# Design review: an antibody Fv against an Actinomycetes NADPH-dependent FMN reductase-like domain-containing protein

Target sequence: MKIGVITGTTRPGNVGSFVGKWVAETLADRTDVTIVPVAVADFDLDLLNEPTHPGAANGNYENPKTQKWAAEIAQLDGFLFITPEYNAAPPAAFKNAFDLLFAEWTEKPVGFVGYSYHGAENAIKHWRDIVAIVKMKAVDSQVMLNLGTETVVDGKFQAAEGQAENLNKLLDEVISQLS

Starting Fv, with VH and VL each numbered sequentially: VH: QVQLQESGPGLVAPSQSLSITCTVSGFSLTKAYVNWVRQPPGKGLEWLGMINPKGRTEYNSALKSRLSISKDNSKSQVFLKMNSLHTDDTARYYCARELSVRFAYWGQGTTVTVSS VL: DIVLTQSPASLSASVGETVTITCRASGNIGINLAWYQQKQGKSPQLLVYYADTLADGVPSRFSGSGSGTQYSLKINSLQPDDFGSYYCQHNTLKATFGGGTKLEIK

Backbone model:
Amino acid sequence: MKIGVITGTTRPGNVGSFVGKWVAETLADRTDVTIVPVAVADFDLDLLNEPTHPGAANGNYENPKTQKWAAEIAQLDGFLFITPEYNAAPPAAFKNAFDLLFAEWTEKPVGFVGYSYHGAENAIKHWRDIVAIVKMKAVDSQVMLNLGTETVVDGKFQAAEGQAENLNKLLDEVISQLS
Amino acid sequence: QVQLQESGPGLVAPSQSLSITCTVSGFSLTKAYVNWVRQPPGKGLEWLGMINPKGRTEYNSALKSRLSISKDNSKSQVFLKMNSLHTDDTARYYCARELSVRFAYWGQGTTVTVSS
Amino acid sequence: DIVLTQSPASLSASVGETVTITCRASGNIGINLAWYQQKQGKSPQLLVYYADTLADGVPSRFSGSGSGTQYSLKINSLQPDDFGSYYCQHNTLKATFGGGTKLEIK
């Protein structure tokens, strides 16, 4: 079983890449799943402009970048979305990457790791509504990282005490939803 | 302690089939990814294939038609089979346990020589 | 399929020197790159994964770097035990190894 740790921000020097790395490293010694870091920025995705709506495409896309993205997501069995909060909502680049696909998400479990000065609580609320449309299985727990007390030090994200345990519990919930 | 140990025939004739057994301990095959890698004498590492916890396999595209990987969870054994051997298949064969995108534990390897 | 190209194929260096080995991927693989050391007659051993994360027990004089398509393994202050072969590896769907770099004592 492969769990994608998805980071969706694209601006240089963003905290999301350090948070994503911390999530992947914290979970890397798990023996029950394979943890696969996936950065949206690596795919250089175009804005959705396909003539066929993704919900009707059934995995058949015309854009080669979308085809590579779809192949990556199709191989994953579950997800951790690593999300900031931009203007009380999900970041545009991550939302676009999500919007490009449909069937590749369907019936797969997802957990959320939010990071902001209040753990991206509002962005996660929106994500739960968004992923429900494509019938993903959002787990009840979430990890909320407070950038006021949890920061990047010497090139590494320093989570507060107890957050590694919270993250492992979040992953346990995602794994429990795998078919 | 996580351990993997390969056991193979040593010498095999061309056109015959190769069978190698990887015996594991310290972990359950129902929760592990196991990979096969070979190394011809004096050459680099070549990935052969993988079997996942549920028994799904992936193979090196160039060798796929000749390879079969299977396992017996109750015996803690993973099996590599390769058909239609050539002398170019002479190599040291390894099994390795995968953790998240890395081969963290390797067996000692077993040498197979394909010769008449 | 991803192809990994290592450079150089061989390298001679003295104890105490710093060396760098490179690996180039044929497509963007993000941070999904590992490095292995293989001493003569021994099995490969993991050094680095996720491009720059040191495996347990690996000395801090080893460091990995890179993302996307370009990666490096740096060895500071070479020790006698560091001589051998080094391989980069990518493994998310199918695994592939670079061609290897042989590091020899000068």

All structures and binding outcomes here are predictions from modeled complexes, not measurements.

## 1. VL L93->N

L93, in CDR-L3, only grazes target K2 and Q75. With the parent sequence as the baseline, L93->N leaves predicted affinity about level, and it is not kept.

The Fv is modeled in a different pose, with N93 resting against target E165. Because the whole binder moves, this mutant says little about which side chain suits the original site.

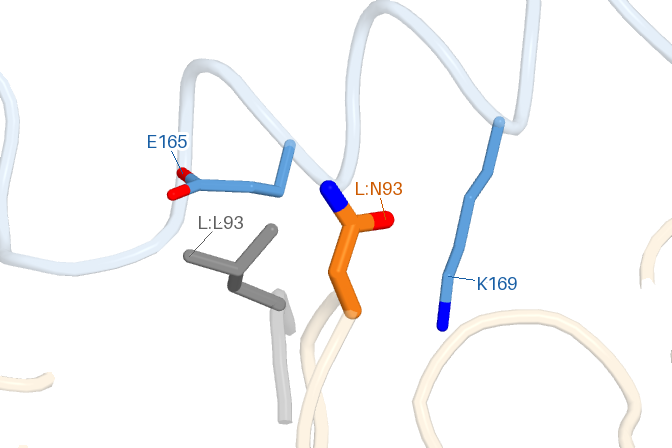
VL L93->N with the old binder laid onto the new pose, showing the old side chain in gray, the new one in orange and target E165 and K169 in blue. Here and below, any dashes link polar atoms that lie close in one sampled model; the description keeps to bonds found in a majority of the models.

## 2. VH L99->H, VL I31->V and VL L93->I

In the parent sequence, L99 of CDR-H3 lies against target T31, I31 of CDR-L1 against target K21 and P37, and VL L93 brushes target K2 and Q75. Assessed for binding to the target, this triple mutant is predicted to bind far less strongly than the parent sequence, and it is dropped.

It cannot be placed reliably on the target. A polar histidine and a shorter valine could each weaken nonpolar packing, but the three substitutions cannot be judged separately.

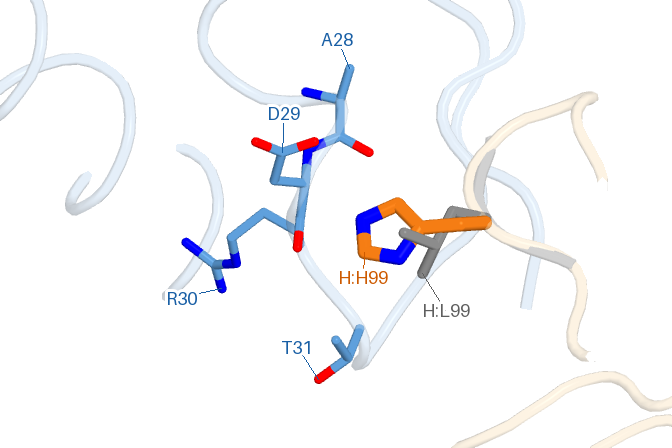
VH L99->H, laid onto the parent pose beside target A28, D29, R30 and T31.

## 3. VL D52->S

D52, in CDR-L2, forms a salt bridge with target K21 but also sits near the like charge of target E25. The binder with D52->S is a weaker predicted hit than the parent sequence, so the aspartate stays.

The mutant's binding position is uncertain. Neutral serine removes the attraction and the repulsion together, and the result suggests that the salt bridge matters more.

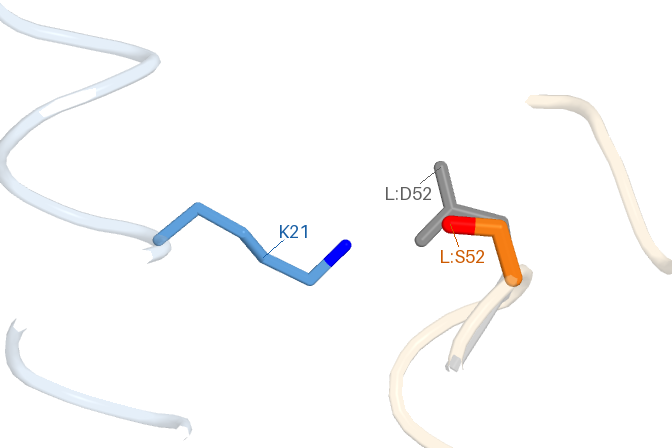
VL D52->S, laid onto the parent pose beside target K21.

## 4. VH Y33->W, VH E98->Q and VL T53->S

Y33 of CDR-H1 hydrogen-bonds to the backbone of target M1, and E98 of CDR-H3 just reaches target T34. T53 of CDR-L2 both hydrogen-bonds to target E25 and rests against it. For this mutant, the interface is predicted to bind better, and all three substitutions enter the parent sequence.

VH W33 leans on M1 without the hydrogen bond, VH Q98 remains marginal at T34, and VL S53 keeps the bond to E25 with less packing. Elsewhere, VH S100 stops packing against target I35, and VL D56 is no longer close to target D29. Removing a negative charge at VH 98 may suit this acid-rich surface, but no single substitution can take the credit.

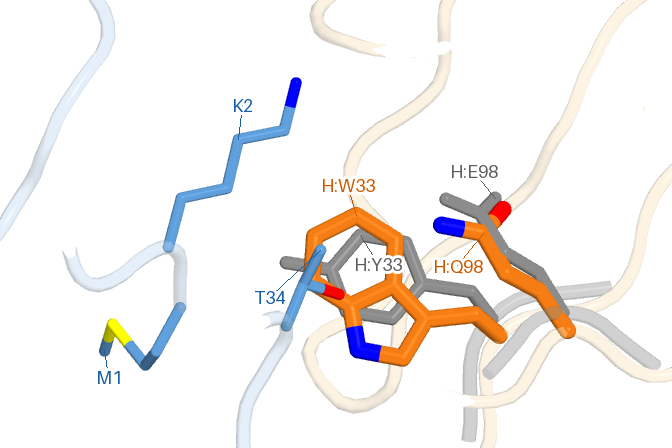
VH Y33->W and VH E98->Q with target M1, K2 and T34.

## 5. VH N52->D

N52, in CDR-H2, has no consistent contact with the target. Following N52->D, the complex is predicted to be more stable, and this mutant becomes the parent sequence.

The aspartate makes no lasting contact either. On the other chain, framework residue VL Y49 gains packing against target A28, while VL D56 again approaches the like charge of target D29. An indirect effect on how the Fv sits is possible, but the contacts do not clearly explain the gain.

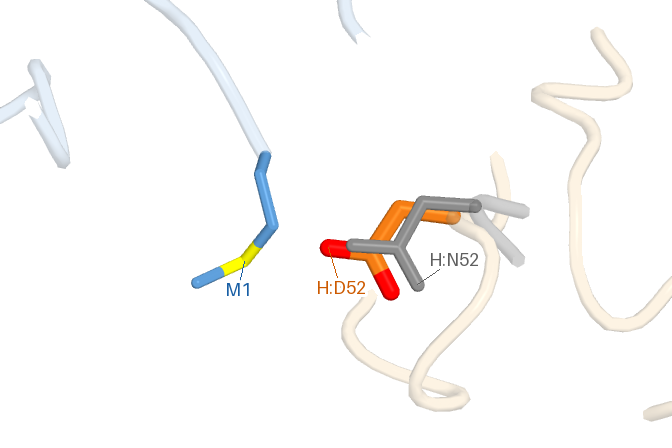
VH N52->D with target M1.

## 6. VL K94->G

K94, in CDR-L3, does not steadily engage the target. Relative to the parent sequence, K94->G raises predicted affinity, and it is carried forward.

G94 also has no regular partner, but the unfavorable pairing of VL D56 with target D29 disappears. Glycine allows backbone angles that other residues disfavor and may let the loop settle more comfortably, although the contacts do not establish this.

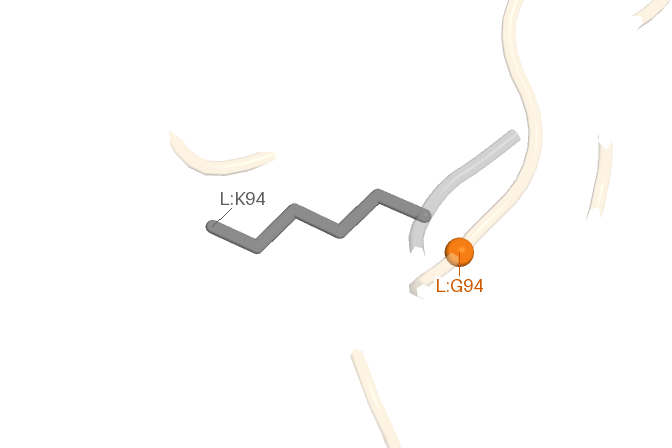
VL K94->G, with no target residue near enough to be drawn.

## 7. VH L99->I, VL I31->G and VL T92->W

VH L99 rests on target T31, and VL I31 on target K21 and P37. T92, in CDR-L3, hydrogen-bonds through its backbone to target K2. In predicted binding to the target, the mutant falls far below the parent sequence, and none of its substitutions is retained.

No dependable binding arrangement emerges. Glycine deletes the side chain that covers K21 and P37, tryptophan may crowd the area around K2, and isoleucine changes the shape presented to T31. Mutant 2 also alters VH 99 and VL 31, which casts suspicion on those positions without isolating either.

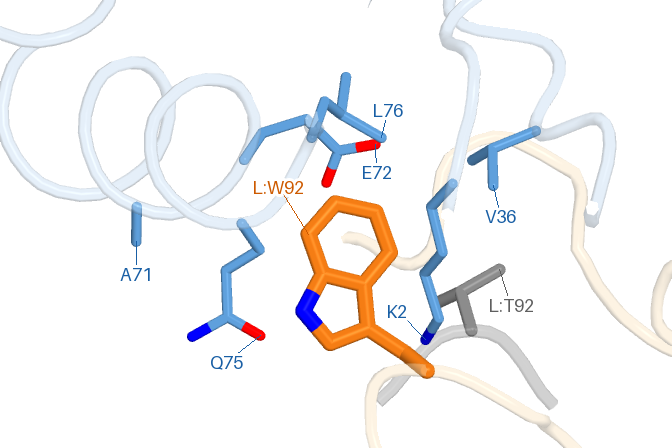
VL T92->W with target K2, V36, Q75 and their neighbors.

## 8. VH K54->T

K54, in CDR-H2, lies against target M1. The binder with K54->T is predicted to be a comparable hit to the parent sequence, which stays unchanged.

The shorter threonine loses the contact and finds no replacement. Packing between a flexible lysine and the end of the target chain probably contributes little.

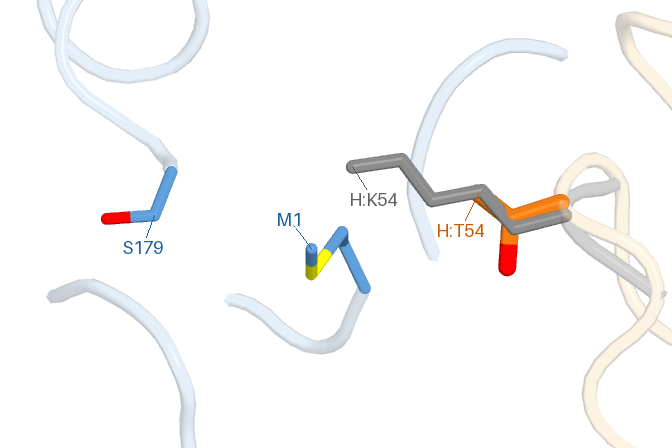
VH K54->T with target M1 and S179.

## 9. VH S100->V

S100, in CDR-H3, meets a target strand, making one hydrogen bond through its own backbone to T34 and another to the backbone of I35. For the S100->V mutant, the interface is predicted to bind far worse than that of the parent sequence, so serine remains.

The model gives no trustworthy placement. Valine has no hydroxyl to offer the strand, and its branched side chain may also obstruct the close approach that backbone hydrogen bonding needs.

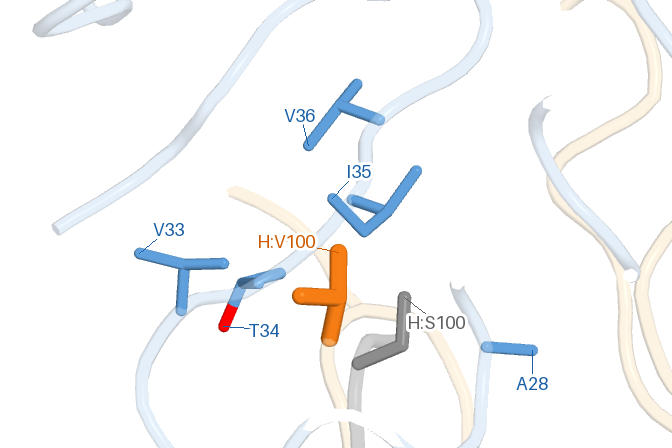
VH S100->V, laid onto the parent pose beside target A28 and V33 through V36.

## 10. VL N32->D

N32, in CDR-L1, hydrogen-bonds to the backbone of target P37. Following N32->D, the modeled complex is far less stable than with the parent sequence, and the substitution is discarded.

VL D32 holds no steady contact, and VL S53 loses packing against target E25. Proline has no backbone NH, so its carbonyl needs a donor, which asparagine supplies and charged aspartate cannot. The likely cost is a lost hydrogen bond plus a negative charge facing an oxygen, even though size hardly changes.

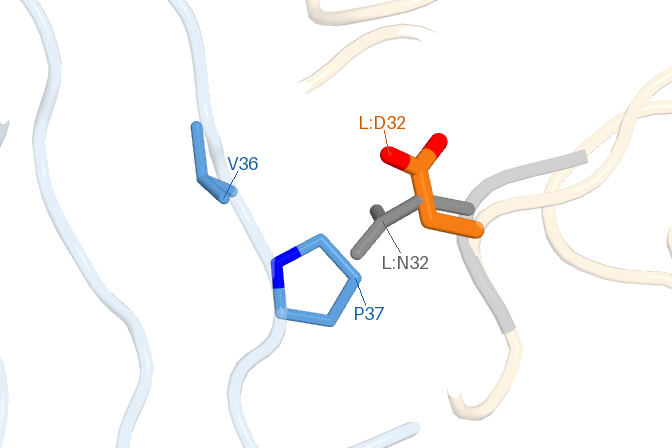
VL N32->D with target V36 and P37.

## 11. VH W33->Y

W33 now only skims target M1 and T34, and this substitution restores the starting residue in CDR-H1. With the parent sequence as the baseline, W33->Y raises predicted affinity, and the mutant becomes the new parent sequence.

Tyrosine recovers the hydrogen bond to the M1 backbone, which seems more useful than loose contact from a larger ring. This suggests that mutant 4 owes its gain to VH E98->Q, VL T53->S or both, though the surrounding sequence has changed since then.

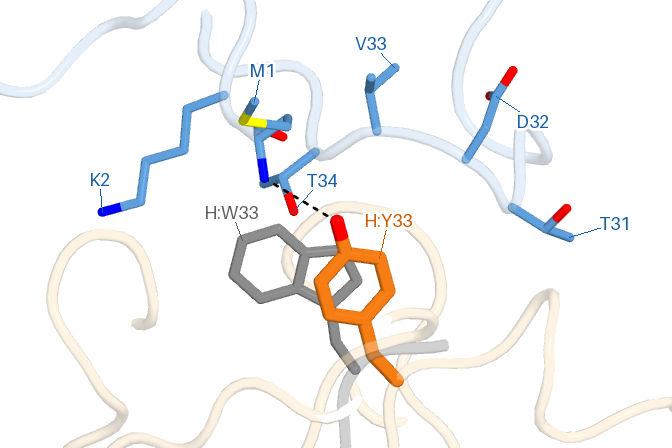
VH W33->Y with target M1, K2 and T31 through T34.

## 12. VH S100->F

In the current parent sequence, VH S100 nestles against target A28 as well as hydrogen-bonding to target T34 and I35. When its binding is assessed, the S100->F mutant is predicted to hold the target far less strongly, and it is set aside.

Its position on the target is unresolved. Phenylalanine probably cannot fit where serine does, but the much smaller valine also fares badly, so the missing hydroxyl may matter as much as the added bulk.

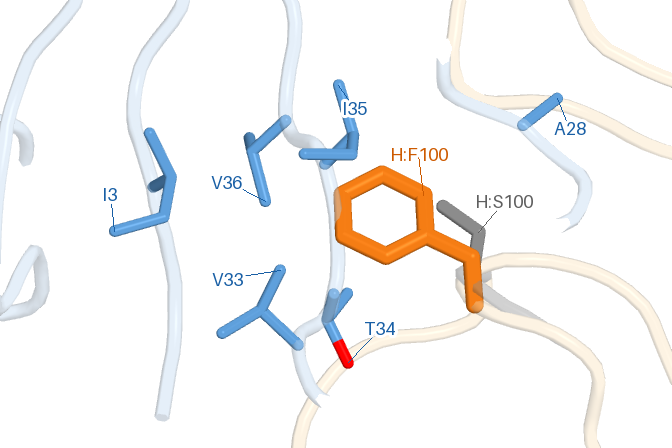
VH S100->F, laid onto the parent pose beside target I3, A28 and V33 through V36.

## 13. VL Y50->I

Y50, in CDR-L2, spans a target helix and strand, touching A24 and P37 and hydrogen-bonding to the backbone of I35. The binder with Y50->I is expected to be a weaker hit than the parent sequence and is not pursued.

I50 contacts only the helix, lying against target K21, A24 and E25 with a backbone hydrogen bond to K21. VH K31 gains a backbone hydrogen bond to target T31, while VH Y33 and K54 gain packing against target V33 and M1, respectively. However, VH S100 loses its bonds to the strand, and VL I31 loses contact with K21. Tyrosine appears to help align both chains on the strand, a role the new contacts do not replace.

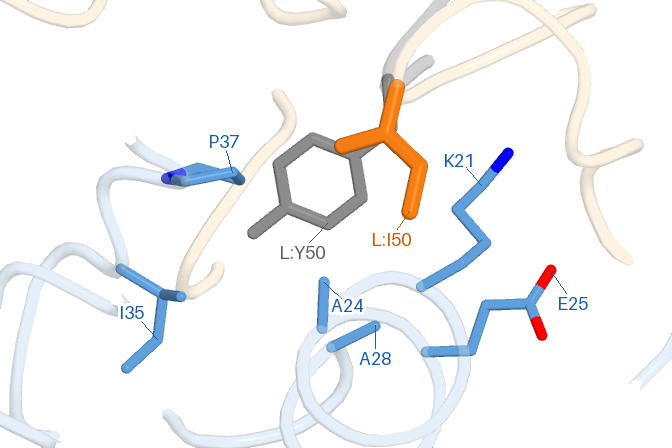
VL Y50->I with target K21, A24, E25, A28, I35 and P37.

## 14. VH K31->S

K31, in CDR-H1, makes only glancing contact with target T31. For the K31->S mutant, the interface is predicted to bind about as well as before, and the parent sequence is retained.

Serine touches T31 just as lightly, which suggests that neither length nor charge matters much at this peripheral position.

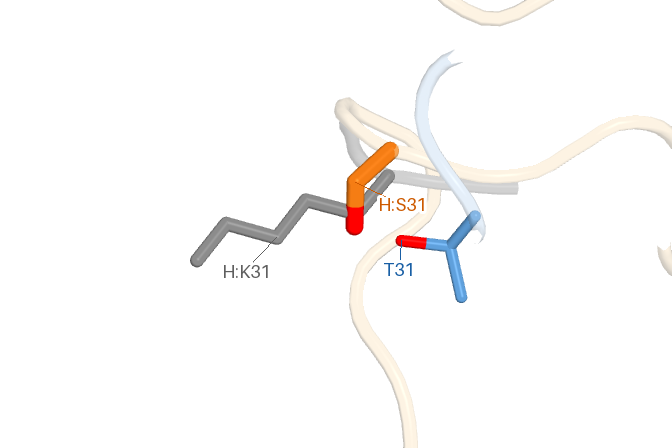
VH K31->S with target T31.

## 15. VL T92->S

T92, in CDR-L3, combines its backbone hydrogen bond to target K2 with packing against target V36. Following T92->S, the complex is predicted to be less stable, so the parent sequence keeps threonine.

Serine preserves the hydrogen bond but loses the V36 contact. The two residues differ by one methyl group, so that small nonpolar contact is the likely source of threonine's advantage.

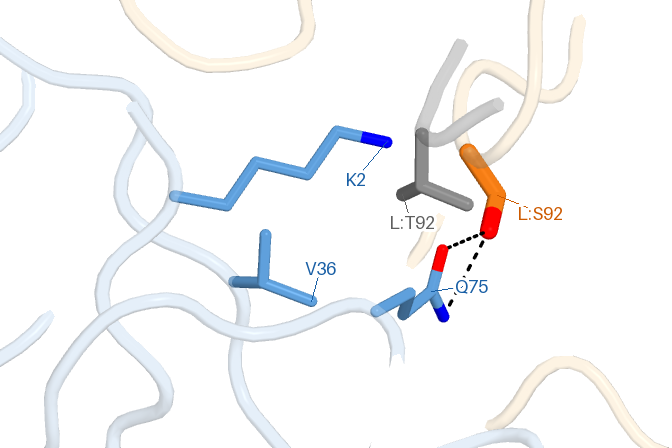
VL T92->S with target K2, V36 and Q75.

## The resulting design

The best design overall is mutant 11: VH: QVQLQESGPGLVAPSQSLSITCTVSGFSLTKAYVNWVRQPPGKGLEWLGMIDPKGRTEYNSALKSRLSISKDNSKSQVFLKMNSLHTDDTARYYCARQLSVRFAYWGQGTTVTVSS VL: DIVLTQSPASLSASVGETVTITCRASGNIGINLAWYQQKQGKSPQLLVYYADSLADGVPSRFSGSGSGTQYSLKINSLQPDDFGSYYCQHNTLGATFGGGTKLEIK

It differs from the start by VH N52->D, VH E98->Q, VL T53->S and VL K94->G. It is predicted to bind far better than the starting Fv, and its interface is modeled with confidence.

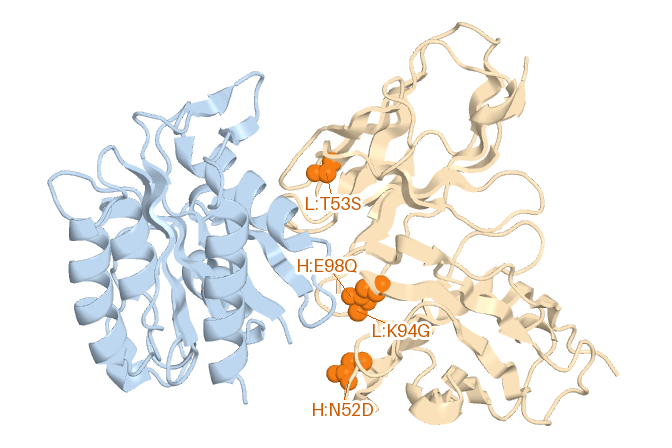
The whole final complex, with the target in pale blue, the binder in pale orange and the side chains that differ from the start as orange spheres.

## What this target wants from a binder

The predictions favor hydrogen bonds to the backbone of the target strand from T34 to P37. These come from a small hydroxyl side chain at VH S100, an amide donor at VL N32, and VL Y50, whose ring also reaches the neighboring helix. At VH 33, tyrosine bonded to the target M1 backbone is preferred to tryptophan.

Around this core, the models favor an acid at VL 52 facing target K21 and threonine at VL 92 against target V36. The best design also keeps a hydroxyl at VL 53 for target E25, VL I31 over target K21 and P37, and a salt bridge from VH R102 to target D29, though none is tested alone. Positions without steady contacts are worth exploring, since VH 52 and VL 94 both yield predicted gains, while the changes at VH 31 and VH 54 make little difference.

The predictions argue against larger hydrophobic residues at VH 100, an acid at VL 32, and trimming away the ring at VL 50, the charge at VL 52 or the methyl group at VL 92. Changing VH L99 and VL I31 together also calls for caution.